# Tuning a minibinder against a Nitrosomonas TlpA family protein

The target is a TlpA family protein disulfide reductase from Nitrosomonas.

Target sequence: MKSRVIYFSLLAASLWMAATMTLASPPQATIHPFVKGSFTQIQDRNNGKPFLLTFWSETCSYCMDELALLGRMQKIYPGHEIVIVAADPFLDESVIWQTMATHDLQLPETWVFSEHFPEIIYRDVDSRWRGELPLTFFVDAKGNKHKHMGVVSEEMLRAWFEQPEL

Starting binder: PLSLREYLRIRIRIFLEYIRRAARNDDDDDDDDYDNQYRRNNQYFYDYLERQLIYIIKLAKKLAAQ

Modelled complex:
Amino acid sequence: MKSRVIYFSLLAASLWMAATMTLASPPQATIHPFVKGSFTQIQDRNNGKPFLLTFWSETCSYCMDELALLGRMQKIYPGHEIVIVAADPFLDESVIWQTMATHDLQLPETWVFSEHFPEIIYRDVDSRWRGELPLTFFVDAKGNKHKHMGVVSEEMLRAWFEQPEL
Amino acid sequence: PLSLREYLRIRIRIFLEYIRRAARNDDDDDDDDYDNQYRRNNQYFYDYLERQLIYIIKLAKKLAAQ
């Protein structure tokens, strides 16, 4: 009689505790809107810290090869800044996170094109960029940008991440 | 905000302009010893054009389904 009430009360409390634990949010990365001026904003925020920035698209098969390589390199060289920019205007957040997860990219700084006309962004980033992908920038501690069109090699990434300073 | 029909027209115009400019720029001044670099850059540019065509077809299908 009382034991059945206590049993149901303990079960209800357990279900409430489990529900609250499943509702607890893990840390979530935000996807930032990439617009005219965003590259400069990223450089300013890094202020003397080197970073790699790469543009990709949902339909860019070459980009998938590079993302897979970056996911592997991120495990080998943790603590290096990698910025990932989706070049599909207003690409759904679920598609972006699914792509990052598929390539084992763990919580990279993530942006998505937020201009209806991506040509505005192409011109702002690089005057000769026509929208070719993947496009990667290696930005050193002094703010010098080293552009690479196409898939970066593993040797190029190792050389970048193994630099002793700058 | 642009209608889907207006946006599709603009995307087609931009696509055709890229094609027309690519056809004219084959004879530019920088074509000497840069073949491997230009060939690689052109490969990625033609891939970009293919992706734009696929996107235009998607937009046209969406318009037709209205």

All structures and binding outcomes here are computed predictions, not measurements.

## The two helices and their polar contacts

What does Q43I+R51M do to the starting binder?

Result: Predicted affinity decreases. In helix 2, binder Q43 hydrogen-bonds to target Y62, while R51 lies against target T59, C60 and L133 and hydrogen-bonds to the G131 backbone. Neither new side chain can donate such a bond. The binder shifts, with I43 resting on target Y62 and M51 moving to target S57, A87 and D88.

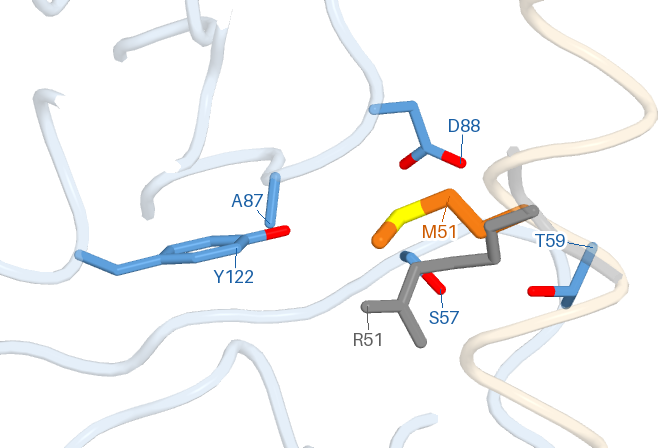
R51M near target S57, A87 and D88, with the old binder overlaid on the new pose (old side chain gray, new orange, target residues blue). Here and below, any dashes link polar atoms that lie close in one sampled model; the text counts only contacts that most of the models share.

How does the starting binder respond to R11F+N41Y?

Result: Computed binding goes down sharply. Binder R11, in helix 1, normally forms a salt bridge with target E119, and loop residue N41 touches target M149. The mutant cannot be placed reliably on the target. Losing the charge pair is a plausible cause, though the two mutations are not separated.

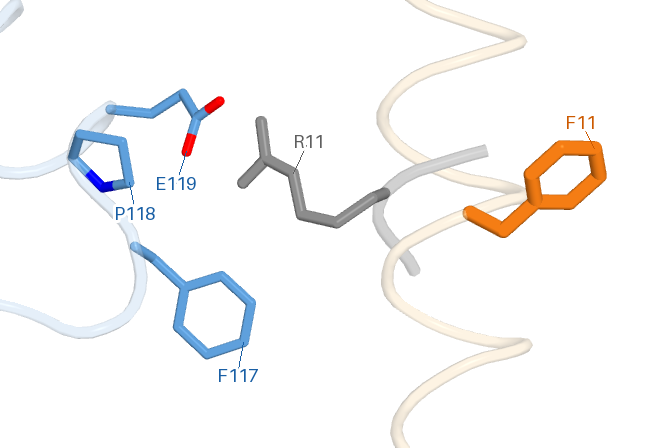
R11F overlaid on the earlier pose, beside target F117, P118 and E119.

What about I14R+R51A?

Result: The predicted effect is strongly negative, and no dependable binding arrangement emerges. Binder I14, which sat against target E119, becomes long and charged. Alanine at 51 gives up both arginine's reach and its hydrogen bond to the target's G131 backbone.

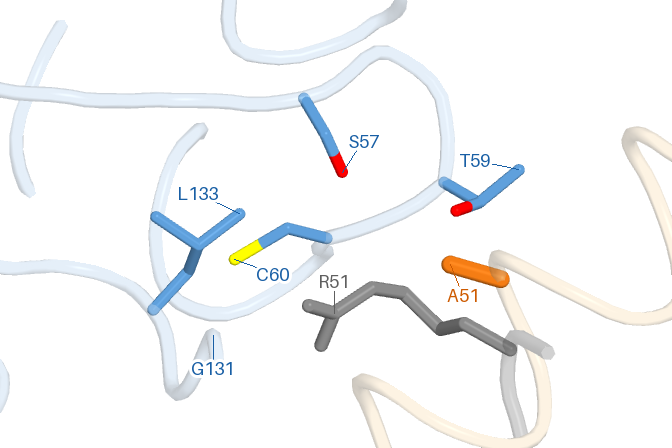
R51A among target T59, C60, G131 and L133.

Does F45Y, a single added hydroxyl, make a difference?

Result: Predicted affinity increases, making this the best design so far. Either ring in helix 2 lies against target R130 and E132, so the local contacts don't explain the gain. Elsewhere, binder I14 meets target F117 and binder Y18 hydrogen-bonds to target E119, while binder Q43 loses its bond to target Y62. The benefit may come from how helix 1 settles.

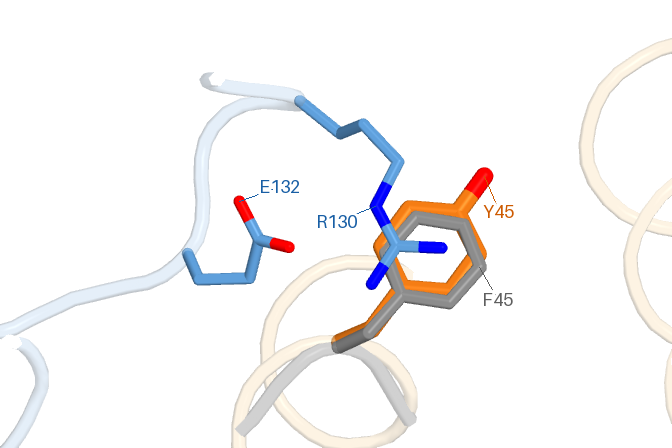
F45Y against target R130 and E132.

With F45Y carried forward, what does Q43V+D47I+Q52L do?

Result: Computed binding goes down steeply, leaving the binder's placement uncertain. In helix 2, D47 had rested on target Y62, with Q43 grazing the same ring and Q52 brushing target Y122. Having tyrosines nearby is apparently not enough to favor making all three positions hydrophobic.

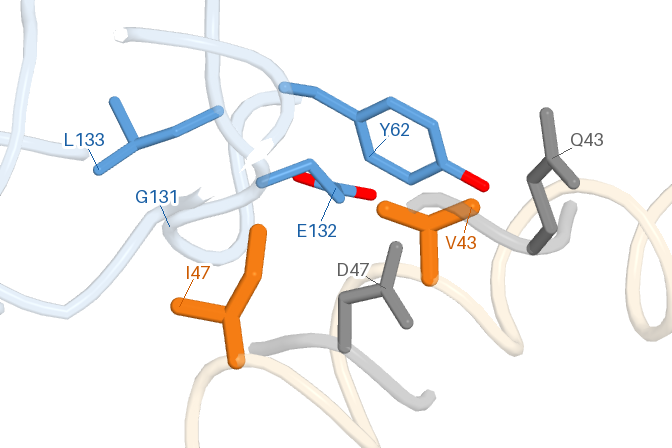
D47I and Q43V overlaid on the earlier pose, near target Y62 and L133.

How does L2Q+R11Q+R39M fare?

Result: It is predicted to be very harmful, and yields no trustworthy complex. Binder L2 had offered a hydrophobic surface to target F117, and binder R11 a positive charge to target E119. Glutamine is a poor substitute for either, which may explain the drop. Binder loop residue R39 had no consistent partner.

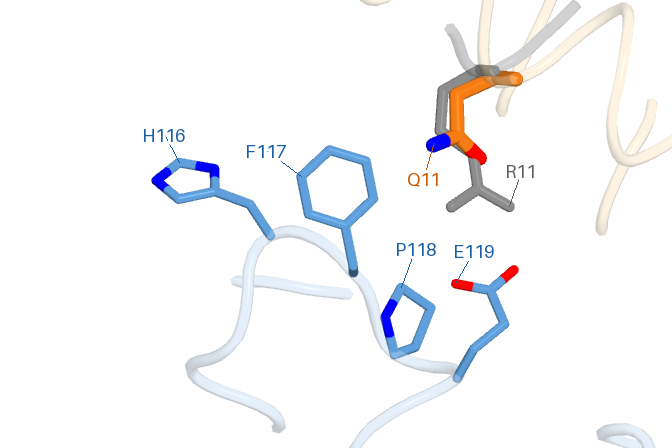
R11Q overlaid on the earlier pose, beside target F117 and E119.

## Along helix 2

What happens with Y44H+R51Y?

Result: Predicted affinity decreases greatly, and the mutant has no well-defined position on the target. Binder Y44 had spanned target Y62, E132, M149 and G150, a surface that the smaller histidine probably covers less well. At binder position 51, a rigid tyrosine seems unlikely to reproduce arginine's bond to the target's G131 backbone.

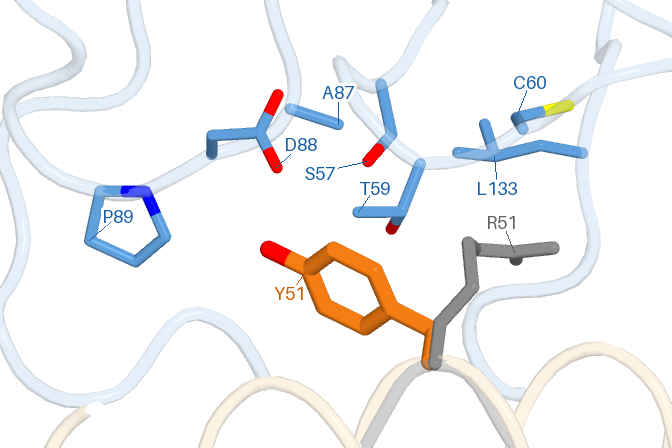
R51Y overlaid on the earlier pose, near target T59, C60 and L133.

What is the effect of K58Y alone?

Result: Computed binding goes down a long way, and the docking becomes unreliable. Binder K58 only skims target E58. Tyrosine removes a possible charge attraction and adds bulk, but so faint a contact does not explain so large a loss.

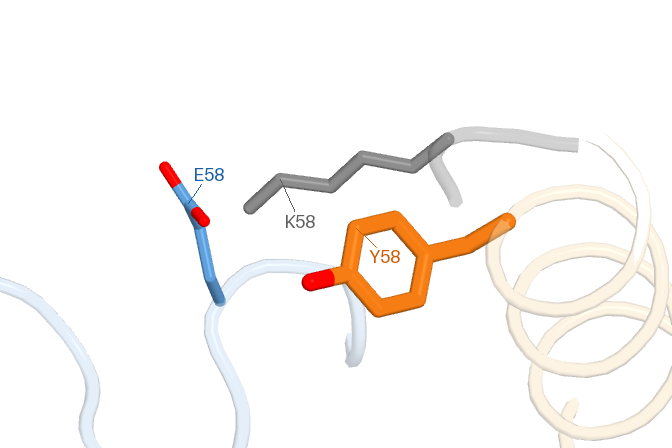
Binder K58Y beside target E58.

And D47E+K58Q?

Result: The predicted effect is negative. The longer binder E47 stays against target Y62 and adds a hydrogen bond to target S61, and binder Q43 regains its bond to target Y62. Binder Q58 has no lasting contact. The lost positive charge might matter, and extra hydrogen bonds evidently do not guarantee a better prediction.

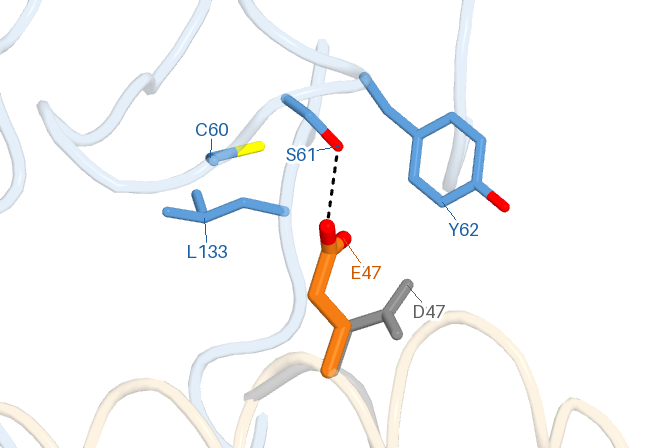
D47E beside target S61 and Y62.

What does the charge reversal E50R do?

Result: Predicted affinity decreases sharply. Binder E50 had no regular partner, whereas R50 reaches target T59. The binder also shifts: its Y55 meets target P89 and F90, but its Y7 and Y18 lose hydrogen bonds to the target's H116 backbone and E119, and its Y44 leaves target G150. The new contacts seem not to repay these losses.

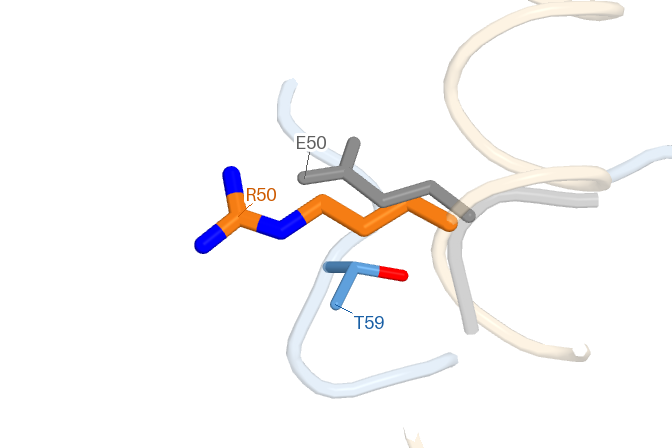
E50R near target T59, with the old binder overlaid on the new pose.

What comes of shortening a side chain with Q52N?

Result: Computed binding goes down. Binder residue 52 trades a glancing contact with target Y122 for one with target E119, and the binder moves. New bonds form, including one from binder Y48 to target E119, but binder L2 leaves target F117, and binder Y7 and Y18 again lose their hydrogen bonds. That rearrangement probably matters more than the local change.

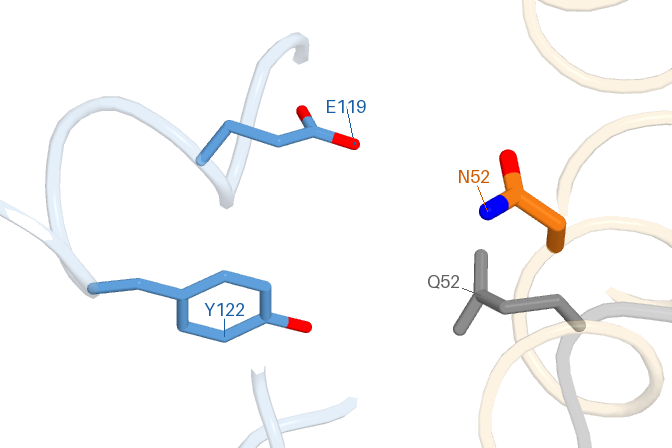
Q52N near target E119 and Y122.

## The connecting loop and the helices beside it

How does Y34D+Y48A compare with the best design so far?

Result: Predicted affinity increases, and both mutations join F45Y. Binder Y48 had pressed against target Y122, R130 and G131, while alanine only grazes the target's R130 to E132 stretch. Binder position 34 makes no stable contact before or after. Its loop neighbors do gain partners: D33 forms a salt bridge with target R128, and Q37 hydrogen-bonds to the target's K147 backbone. Binder R51, meanwhile, loses touch with target C60. Removing a bulky ring may let the loop approach, but neither mutation can take sole credit.

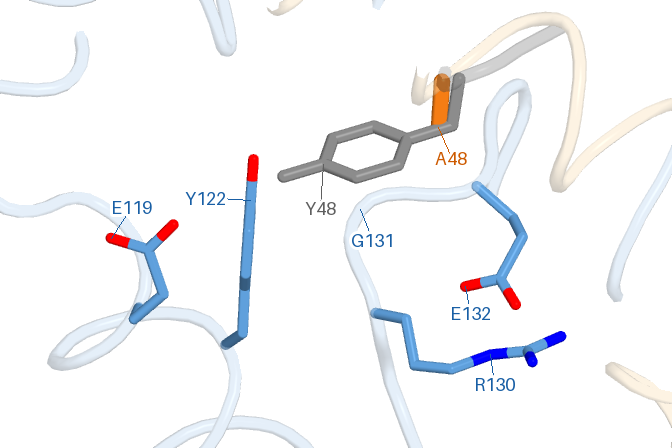
Y48A near target Y122, R130, G131 and E132.

On this new background, what does Y18R+N36D+R51Q do?

Result: The predicted effect is strongly negative. Binder R18 replaces tyrosine's hydrogen bond to target E119 with a salt bridge, and binder D36 loses a faint contact with target R128. Binder Q51 hydrogen-bonds to target T59 but no longer reaches target G131 or L133. The loop also loses contacts with target K147 and D126. Together, these losses appear to outweigh the new bonds.

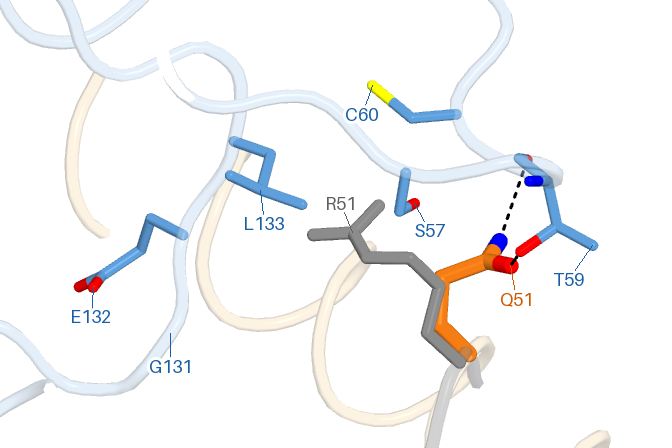
R51Q among target T59, G131 and L133.

Does removing a loop charge with D27N matter?

Result: It is predicted to be harmless, with about the same binding, and is not carried forward. Neither side chain holds a contact with the target, which fits the outcome, although binder Q37 and Y44 lose some packing against target K147 and P134, respectively.

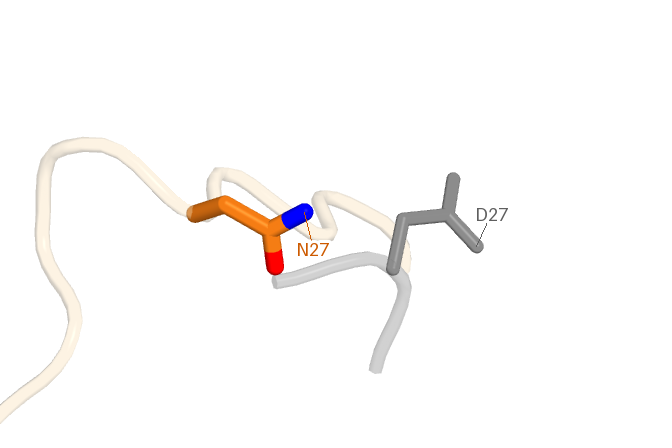
D27N, with the old binder overlaid on the new pose and no target residue close enough to draw.

What follows from L2F+R11E+Y38A?

Result: Computed binding goes down heavily. Binder F2 still touches target F117, but binder E11 now puts a negative charge beside target E119, its former salt-bridge partner. In the loop, Y38 had hydrogen-bonded to target D126 and nestled among target R128, W129, E132, L135, K147 and M149. Alanine keeps none of this. Both charge repulsion and the vacated site are likely costs.

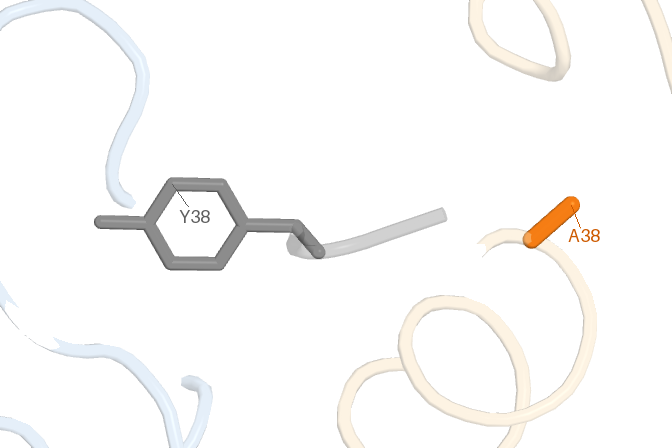
Y38A, with the old binder overlaid on the new pose and no target residue near enough to show.

## The helix faces near target T59, F117 and E119

What does I10L+Y45F+E50R do?

Result: The combination is predicted to be helpful and becomes the best design so far. Binder L10 keeps the contact with target F117, and the restored F45 still lies on target R130 and E132. Binder R50, unlike the glutamate it replaces, hydrogen-bonds to the target's T59 backbone, while binder D47 and R51 regain contact with target Y62 and C60, respectively. Earlier, E50R alone shifted the binder and was predicted to be very harmful, so its effect seems to depend on the surrounding residues.

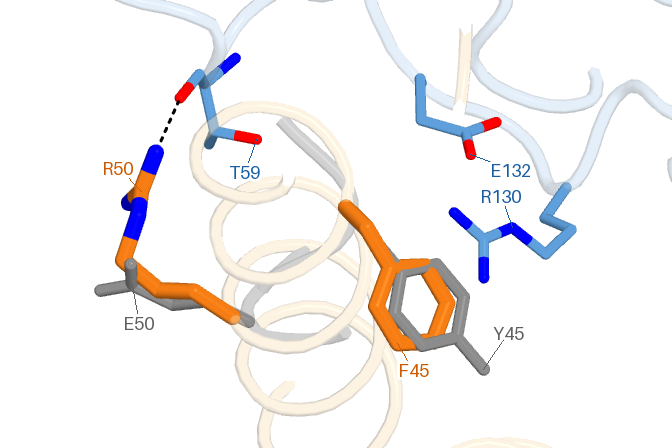
Y45F and E50R with target T59, R130 and E132.

Building on that, how does Y18K+F45Y+K58R fare?

Result: Predicted affinity is essentially unchanged, so the mutations are not kept. Binder K18 swaps a hydrogen bond to target E119 for a salt bridge, binder R58 gains a bridge to target E58, and binder Y45 keeps phenylalanine's contacts. However, binder Y44 loses target P134 and V151, and binder N36 leaves target R128. The gains and losses may cancel.

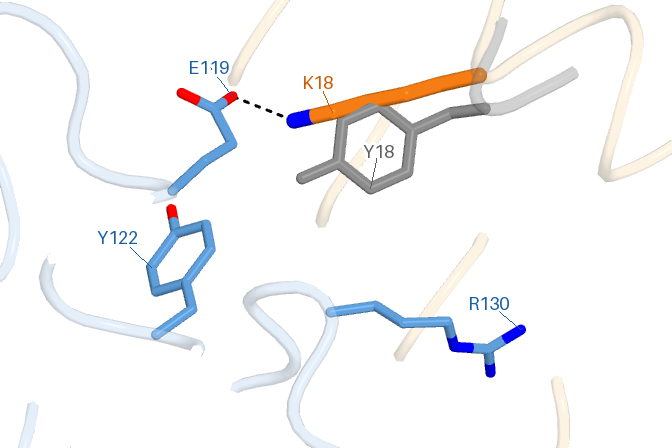
Y18K near target E119, Y122 and R130.

What happens with Y7R+Y44L?

Result: Computed binding goes down drastically, with no reliable bound structure. Binder Y7 had rested against target H116 and F117 and hydrogen-bonded to the H116 backbone. Binder Y44 had covered target Y62, E132, P134, M149 and G150 while bonding to the V151 backbone. Each tyrosine combines a flat ring with a polar tip, a pairing that neither replacement is likely to reproduce.

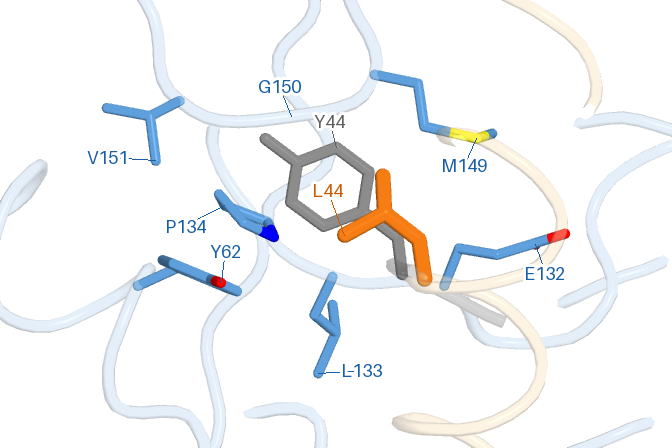
Y44L overlaid on the earlier pose, among target Y62, P134, M149 and V151.

## The interface as a whole

The best design overall is I10L+Y34D+Y48A+E50R, with position 45 back at phenylalanine. Its predicted binding is far better than the starting binder's, and its interface is modelled with confidence.

Final binder: PLSLREYLRLRIRIFLEYIRRAARNDDDDDDDDDDNQYRRNNQYFYDALRRQLIYIIKLAKKLAAQ

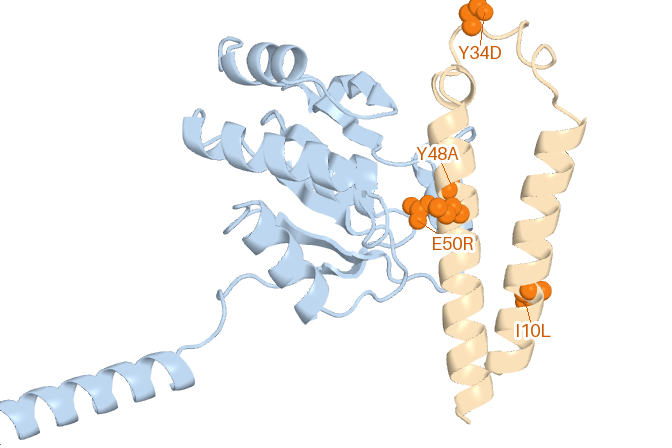
The final complex, with the target pale blue, the binder pale orange and side chains that differ from the start as orange spheres.

Around binder helix 1, the predictions favor hydrophobic side chains at 2, 10 and 14 against target F117, with Y7 adding a ring and a bond to the target's backbone. Target E119 is best served by a positive residue at binder position 11 and a hydrogen-bond donor at 18. In the binder's loop, Y38 fills a broad site and Q37 bonds to the target's backbone.

In helix 2, they favor tyrosine at 44, an aromatic ring at 45, and arginine at 51 reaching the target's G131 backbone. Alanine at 48 is favored together with Y34D, and arginine at 50 only in the final combination.

The predictions argue against placing a negative charge beside target E119, making binder positions 43, 47 and 52 all hydrophobic, or removing the positive charge at binder position 58. Every mutant that replaces binder R11, Y44 or R51 lowers predicted affinity, though always alongside other mutations. Above all, they favor new contacts that leave the existing ones of both helices in place.